The binder covers a mostly helical patch, part greasy and part polar, on a Chloroflexota protein of the nuclear transport factor 2 family. All structures are models, and every effect on binding is a computed judgment of the interface, not a measurement.

Target: MNEETGVQVVQDLYMAFGRGDLPAILAVLDEEVDWFFNGRSTDIPYAGHYYGHEQMMGFFATVATTCNVLAFGPHEILACGEHVVSMGSERVQVKATGCVFETEWLHLFTIRGDKIVRLREYYDTAAMAKAFRQFQQMPHE

Starting nanobody, numbered sequentially: DVQLQASGGGSVQAGGSLRLSCVASQNPIANYVMGWYRQVPGSQRERVALIHLDVTVYAGSVEGRFTISRDNAKNSIYLQMNNLKPEDSAVYYCRANNGQGYWGQGTQVTVSS

Backbone model:
């Protein structure tokens, strides 16, 4: 597997995500992709494991309906063999609470051919969970 | 658990249209990624279209000709198939997935030249 191809696949994923293009997102994912977003689904609605395009559609649809992504992008992408590590950040508003969180993140990809076969996403889940729960500490008006 | 009942298949001349329906019972379809697959004998089932939270995805071979839709009040999804071609002939299956996958029975679509 060509390391330049792996980096390009990951960049294509991020560009498709940035424009909300779900068909383009799925096009770079293997039909049996193994996807993990860290955290508990009771804290973060889209956290957990997803397998294949059907479940990935569920993942992205949940993100779109629960969040306004205000800023997102990689700052550094590193390749090693069939693996790509991307580090970046995001700023997101939770629709239900109106709360905004920021987090750095790490994505570990496994690429085979021109497809992502595995992704592990790691975020500051404490910050995210707080934003989804923010009503606990709201000042009385 | 969800049970799926597909209908609306039939025979049509090339260029014609058909509308498939899939009625779900026991659970609301809003909880599932819903879709249509098709299968020609001797081949694997092919994804045709998916819908979840009004987000849709189509196979390239049907884009622009087929439209998936959802009616939560009737607990149903539909596939409007326009400008049908002989290569669209297959058994069409309704699909639901909420982490576990469920299939309906197939409905035959036959398009003659």

At the outset, the target's Glu54 hydrogen-bonds to the binder's Tyr37 and Asn97 and forms a salt bridge with its Arg95. Framework Arg47 reaches the target's Glu31 and His53, while CDR2 lies across the target's Leu22, Leu26, Met57, Ala61 and Thr65. All substitutions are in the binder.

With Leu53→Ile + Asn97→Arg, the nanobody is predicted to bind far less strongly. Leu53 in CDR2 rested on the target's Ala61 and Thr65, and Asn97 in CDR3 bonded to its Glu54. Arginine might seem a natural partner for glutamate, but the mutant has no reliable pose, and neither substitution can be blamed individually.

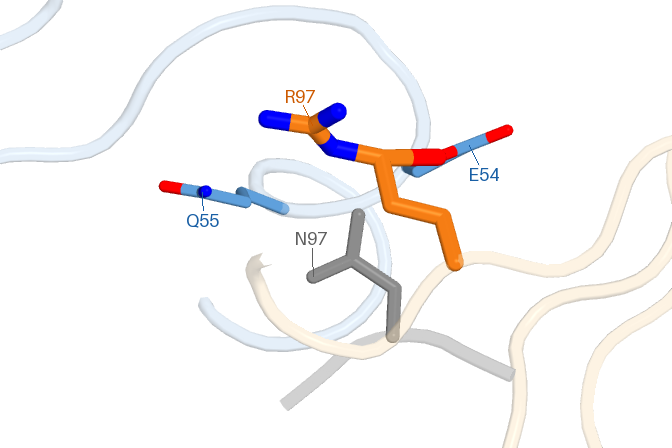
Asn97→Arg beside Glu54 and Gln55, with the old side chain gray, the new one orange and target residues blue. These views use one predicted model apiece and draw its polar contacts as dashes; only those that persist from model to model count as bonds in the text.

Under Leu53→Arg alone, predicted affinity goes up. The arginine trades leucine's contact with the target's Ala61 for one with Thr62, and adds a hydrogen bond to Thr65. This threonine-rich spot may welcome a polar partner. The mutant becomes the working design.

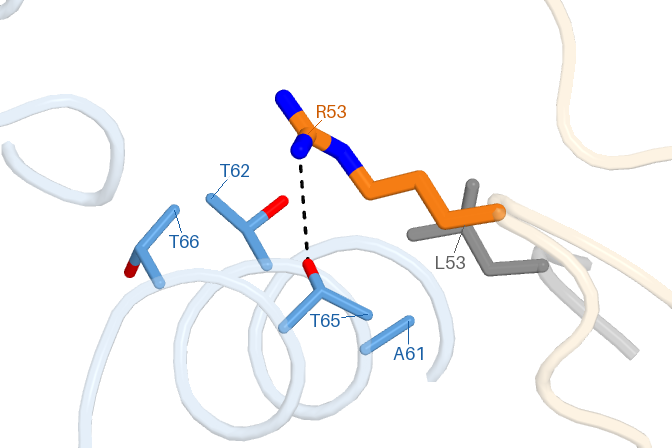
Leu53→Arg with the target's Ala61, Thr62, Thr65 and Thr66.

The Val55→Leu mutant is predicted to bind far less avidly than the working design. This CDR2 valine sat against the target's Met57 and Ala61. Leucine is just as greasy and only one carbon larger, yet no convincing complex emerges, and the contacts do not say why.

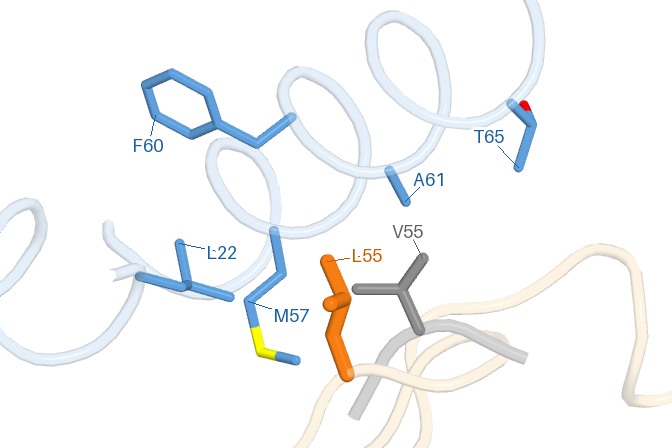
Val55→Leu among the target's Leu22, Met57, Phe60, Ala61 and Thr65.

Thr56→Val + Gly99→Lys shows much poorer predicted binding. Thr56 in CDR2 only grazed the target's Leu22 and Met57, and Gly99 in CDR3 its Gln55. The mutant cannot be placed with confidence, so residues with little contact may still matter, perhaps for loop shape.

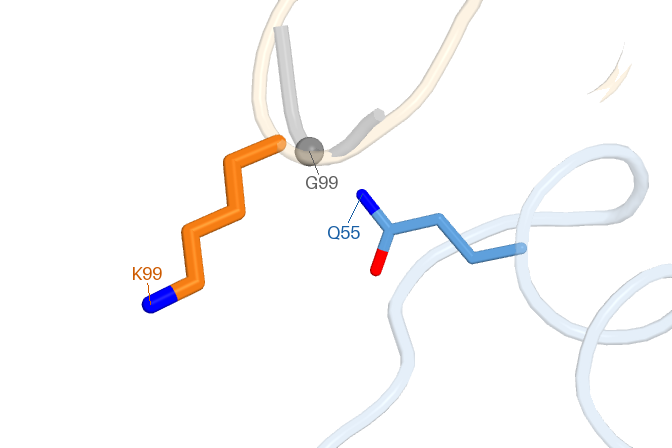
Gly99→Lys near the target's Gln55, overlaid on the earlier pose.

For Val55→Leu + Gly99→Asp, the computed direction is steeply downward. Valine's contacts with the target's Met57 and Ala61 give way to an uncertain pose. Leu55 does this by itself, so little is learned about aspartate near the target's Gln55.

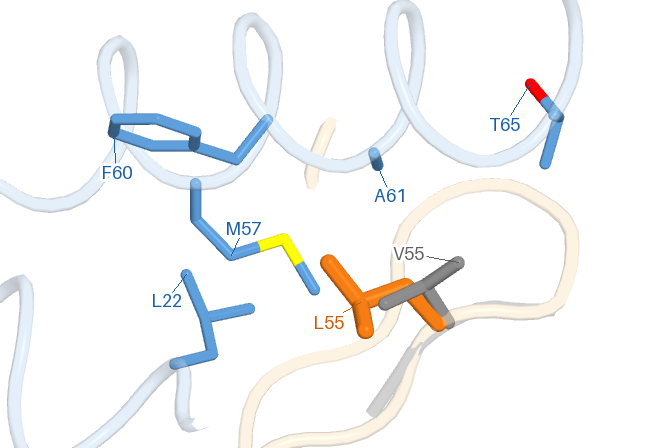
Val55→Leu overlaid on the earlier pose, near the target's Leu22, Met57, Phe60 and Ala61.

The call on His52→Tyr + Arg53→Lys is that binding is greatly weakened in the model, with no dependable pose. His52 in CDR2 lay on the target's Met57, Gly58 and Ala61, and Arg53 bonded to its Thr65. Tyrosine is bulkier and lysine offers fewer hydrogen-bond donors, so either could be responsible.

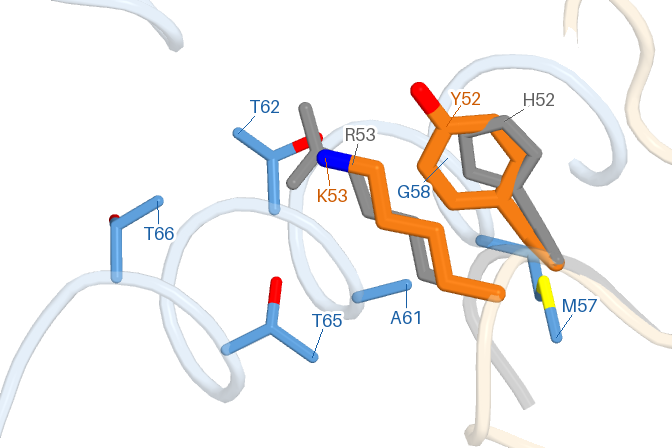
His52→Tyr + Arg53→Lys overlaid on the earlier pose, by the target's Met57, Gly58, Ala61 and Thr65.

If the binder carries Val33→Thr + Val55→Leu, it is expected to bind more strongly. Val33 in CDR1 hardly met the target. Threonine, similar in shape but bearing a hydroxyl, hydrogen-bonds to the backbone of the target's Glu54 and nestles against Glu54 and Met57. Leu55 now fits against the target's Leu22, Phe60 and Ala61. Elsewhere, the binder's Gly99 gains a backbone bond to Gln55, and its Arg53 leaves Thr62. Since Leu55 alone fared poorly, Thr33 appears to enable it, perhaps by anchoring the pose. Both are carried forward.

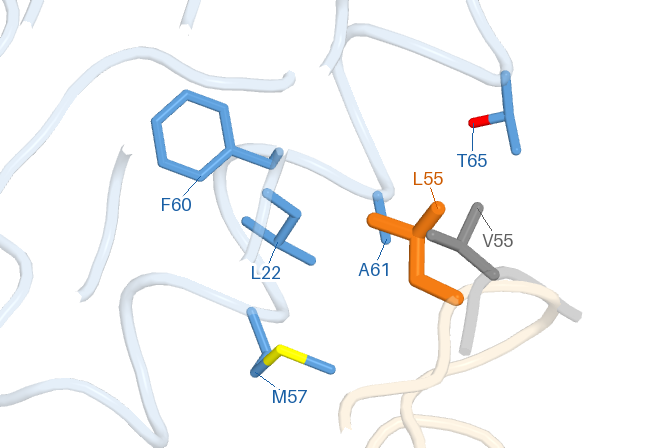
Val55→Leu with the target's Leu22, Met57, Phe60, Ala61 and Thr65.

Under Leu50→Phe + Leu55→Glu, modelled affinity falls sharply and the pose becomes unreliable. Leu50 in CDR2 covered the target's Glu54 and Met57, and Leu55 its Leu22, Phe60 and Ala61. Burying a charge in that greasy patch is probably costly, though the added ring may also contribute.

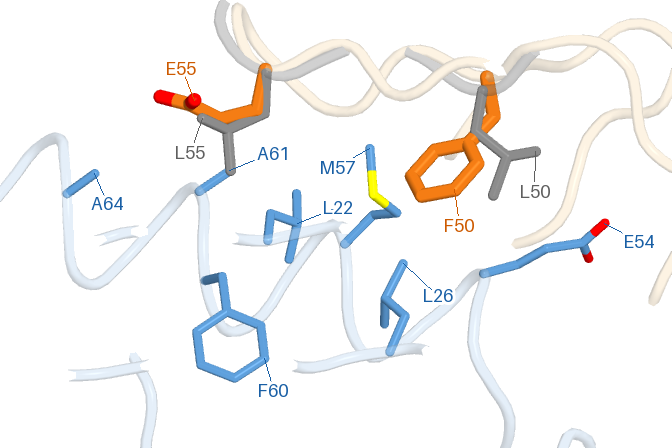
Leu50→Phe + Leu55→Glu overlaid on the earlier pose, near the target's Leu22, Glu54, Met57 and Phe60.

The Arg53→Asn + Gly99→Gln mutant is predicted to bind more avidly than the working design. Arg53 had come to merely brush the target's Ala61 and Thr65, and the shorter asparagine restores a hydrogen bond to Thr65. Gln99 keeps glycine's backbone bond to the target's Gln55, while the binder's Val57 gains contact with Leu22. The restored bond is a plausible cause, but the substitutions are not tested apart. Both join the working design.

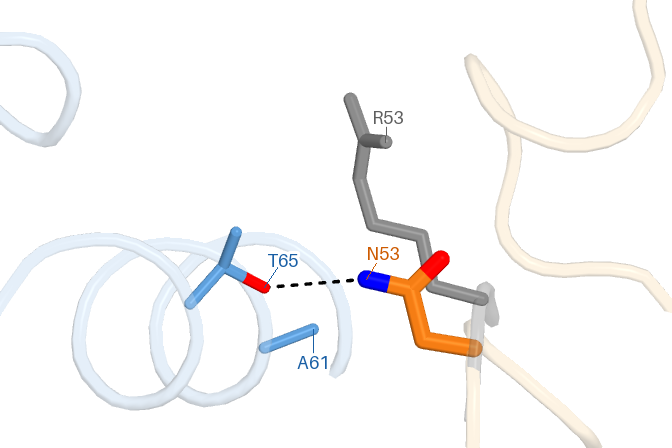
Arg53→Asn beside the target's Ala61 and Thr65.

The reversal Leu55→Val shows poorer predicted binding. Valine still touches the target's Leu22 but no longer reaches Phe60 or Ala61. The binder also loses Asn53's bond to Thr65 and Val57's contact with Leu22. In this background, leucine's reach seems to help seat the whole loop.

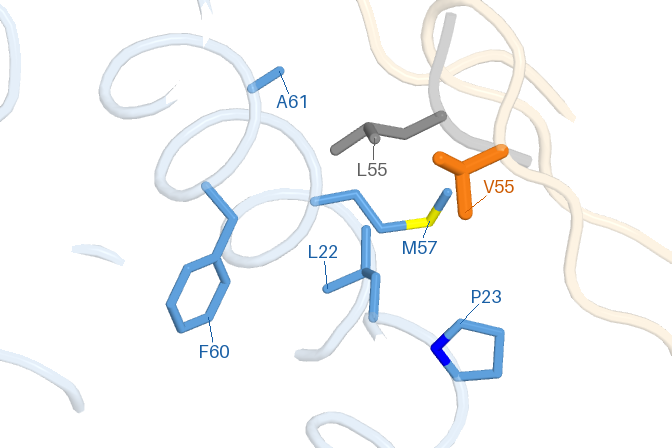
Leu55→Val with the target's Leu22, Pro23, Met57, Phe60 and Ala61.

Asn97→Asp sends computed binding far downward. Asparagine hydrogen-bonded to the target's Glu54 and Gln55, whereas aspartate only touches Glu54. It lacks the amide donor and puts one negative charge beside another, which probably explains the drop. The binder's Leu50 gains contact with the target's His53, but Asn53 loses its bond to Thr65, Leu55 leaves Phe60, and Arg95 no longer lies snugly against Glu54.

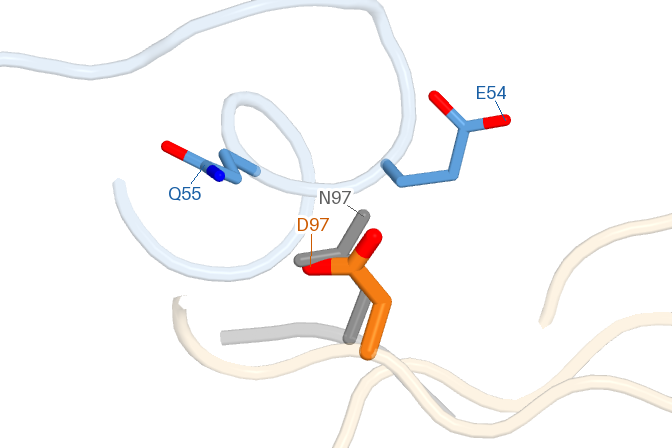
Asn97→Asp next to the target's Glu54 and Gln55.

For Leu50→Phe alone, the prediction is greatly weakened binding. The ring meets the target's Glu54 and Met57 just as leucine did, and the binder's Tyr37 and Arg47 even gain packing against Glu54 and Glu31, respectively. The contacts do not account for this result.

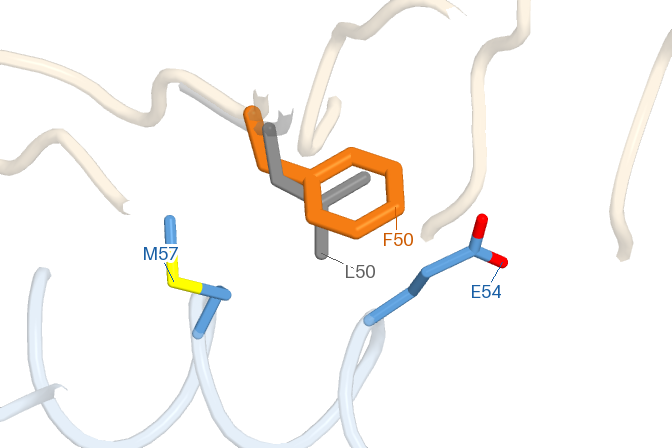
Leu50→Phe against the target's Glu54 and Met57.

With Ile51→Pro + Leu55→Val, the nanobody is expected to bind much less strongly, and it finds no clear pose. Val55 is already known to give up contact with the target's Phe60 and Ala61. Ile51 only skimmed the target's Met57, but proline removes a backbone donor and may distort the strand leading into CDR2.

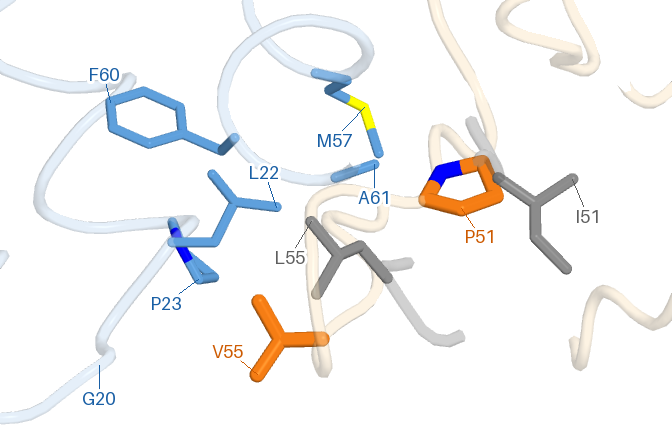
Ile51→Pro + Leu55→Val overlaid on the earlier pose, near the target's Leu22, Met57, Phe60 and Ala61.

Under His52→Tyr + Thr56→Arg, predicted affinity drops a long way. Tyrosine keeps histidine's contacts with the target's Met57, Gly58 and Ala61, while arginine makes no lasting contact where threonine grazed Leu22 and Met57. The binder's Asn53 loses its bond to Thr65 and its Leu55 slips off Phe60, suggesting that one or both larger residues unsettle CDR2.

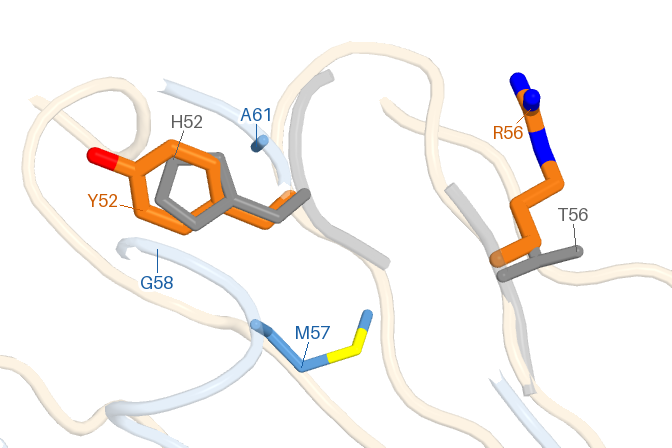
His52→Tyr + Thr56→Arg with the target's Met57, Gly58 and Ala61.

The Thr33→Pro mutant is predicted to bind far less avidly than the working design, and its placement is uncertain. Proline has no hydroxyl to bond with the backbone of the target's Glu54. It may also bend the binder's chain where threonine fitted against Glu54 and Met57.

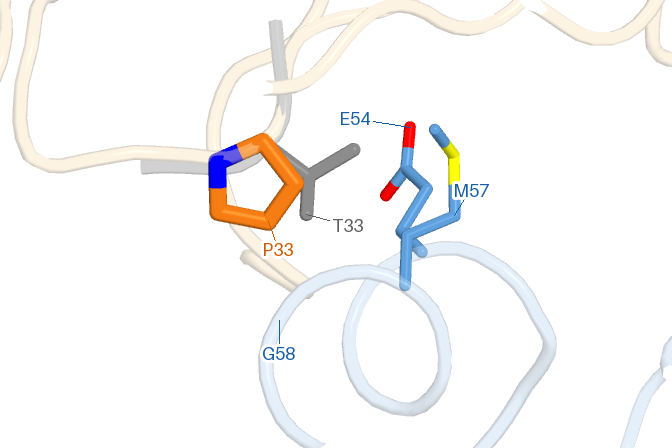
Thr33→Pro near the target's Glu54, Met57 and Gly58.

Leu50→Val + Asn97→Arg shows much poorer binding in the model, with no trustworthy pose. Valine shortens the side chain covering the target's Glu54 and Met57, and arginine replaces the compact amide bonded to its Glu54 and Gln55. Crowding beside the binder's Arg95 is possible, but Arg97 is never tested alone.

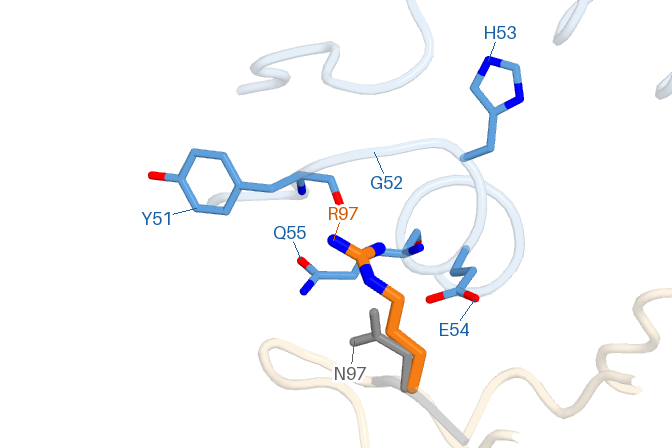
Asn97→Arg overlaid on the earlier pose, by the target's His53, Glu54 and Gln55.

The best design overall carries Val33→Thr + Leu53→Asn + Val55→Leu + Gly99→Gln. Its interface is confidently modelled, and it is predicted to bind far better than the starting nanobody.

Final sequence: DVQLQASGGGSVQAGGSLRLSCVASQNPIANYTMGWYRQVPGSQRERVALIHNDLTVYAGSVEGRFTISRDNAKNSIYLQMNNLKPEDSAVYYCRANNQQGYWGQGTQVTVSS

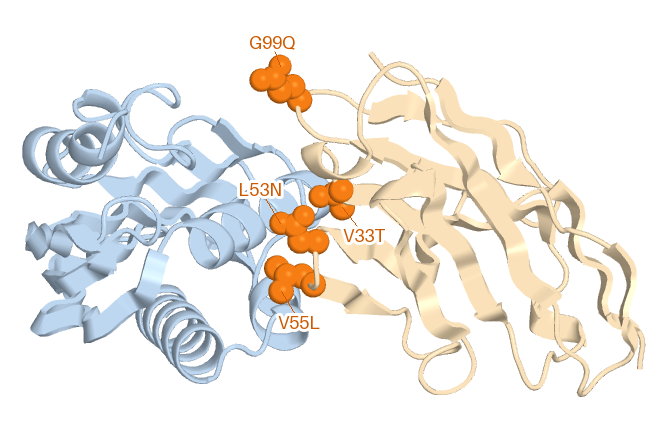
The final complex, with the target pale blue, the binder pale orange and side chains that differ from the start as orange spheres.

The predictions favor a binder that surrounds the target's Glu54 with complementary partners: hydroxyls at binder positions 33 and 37, arginine at 95 and a neutral amide at 97. They favor covering the target's Met57 with moderately sized residues, Leu50 and His52. The binder's Leu55, provided Thr33 accompanies it, suits the greasy patch of Leu22, Phe60 and Ala61, with Val57 extending the cover to Pro23 and Leu26. Around the edges, the favored design uses a polar residue at 53 to bond with the target's Thr65, Arg47 for its His53, and the backbone at 99 for its Gln55.

The predictions disfavor an acid at binder position 97, an aromatic ring at 50, proline at 33 and, once Thr33 is present, a shorter side chain at 55. Arg97, Tyr52, Glu55, Pro51 and replacements of Thr56 fare badly only in the pairs tested, so the case against each is less certain.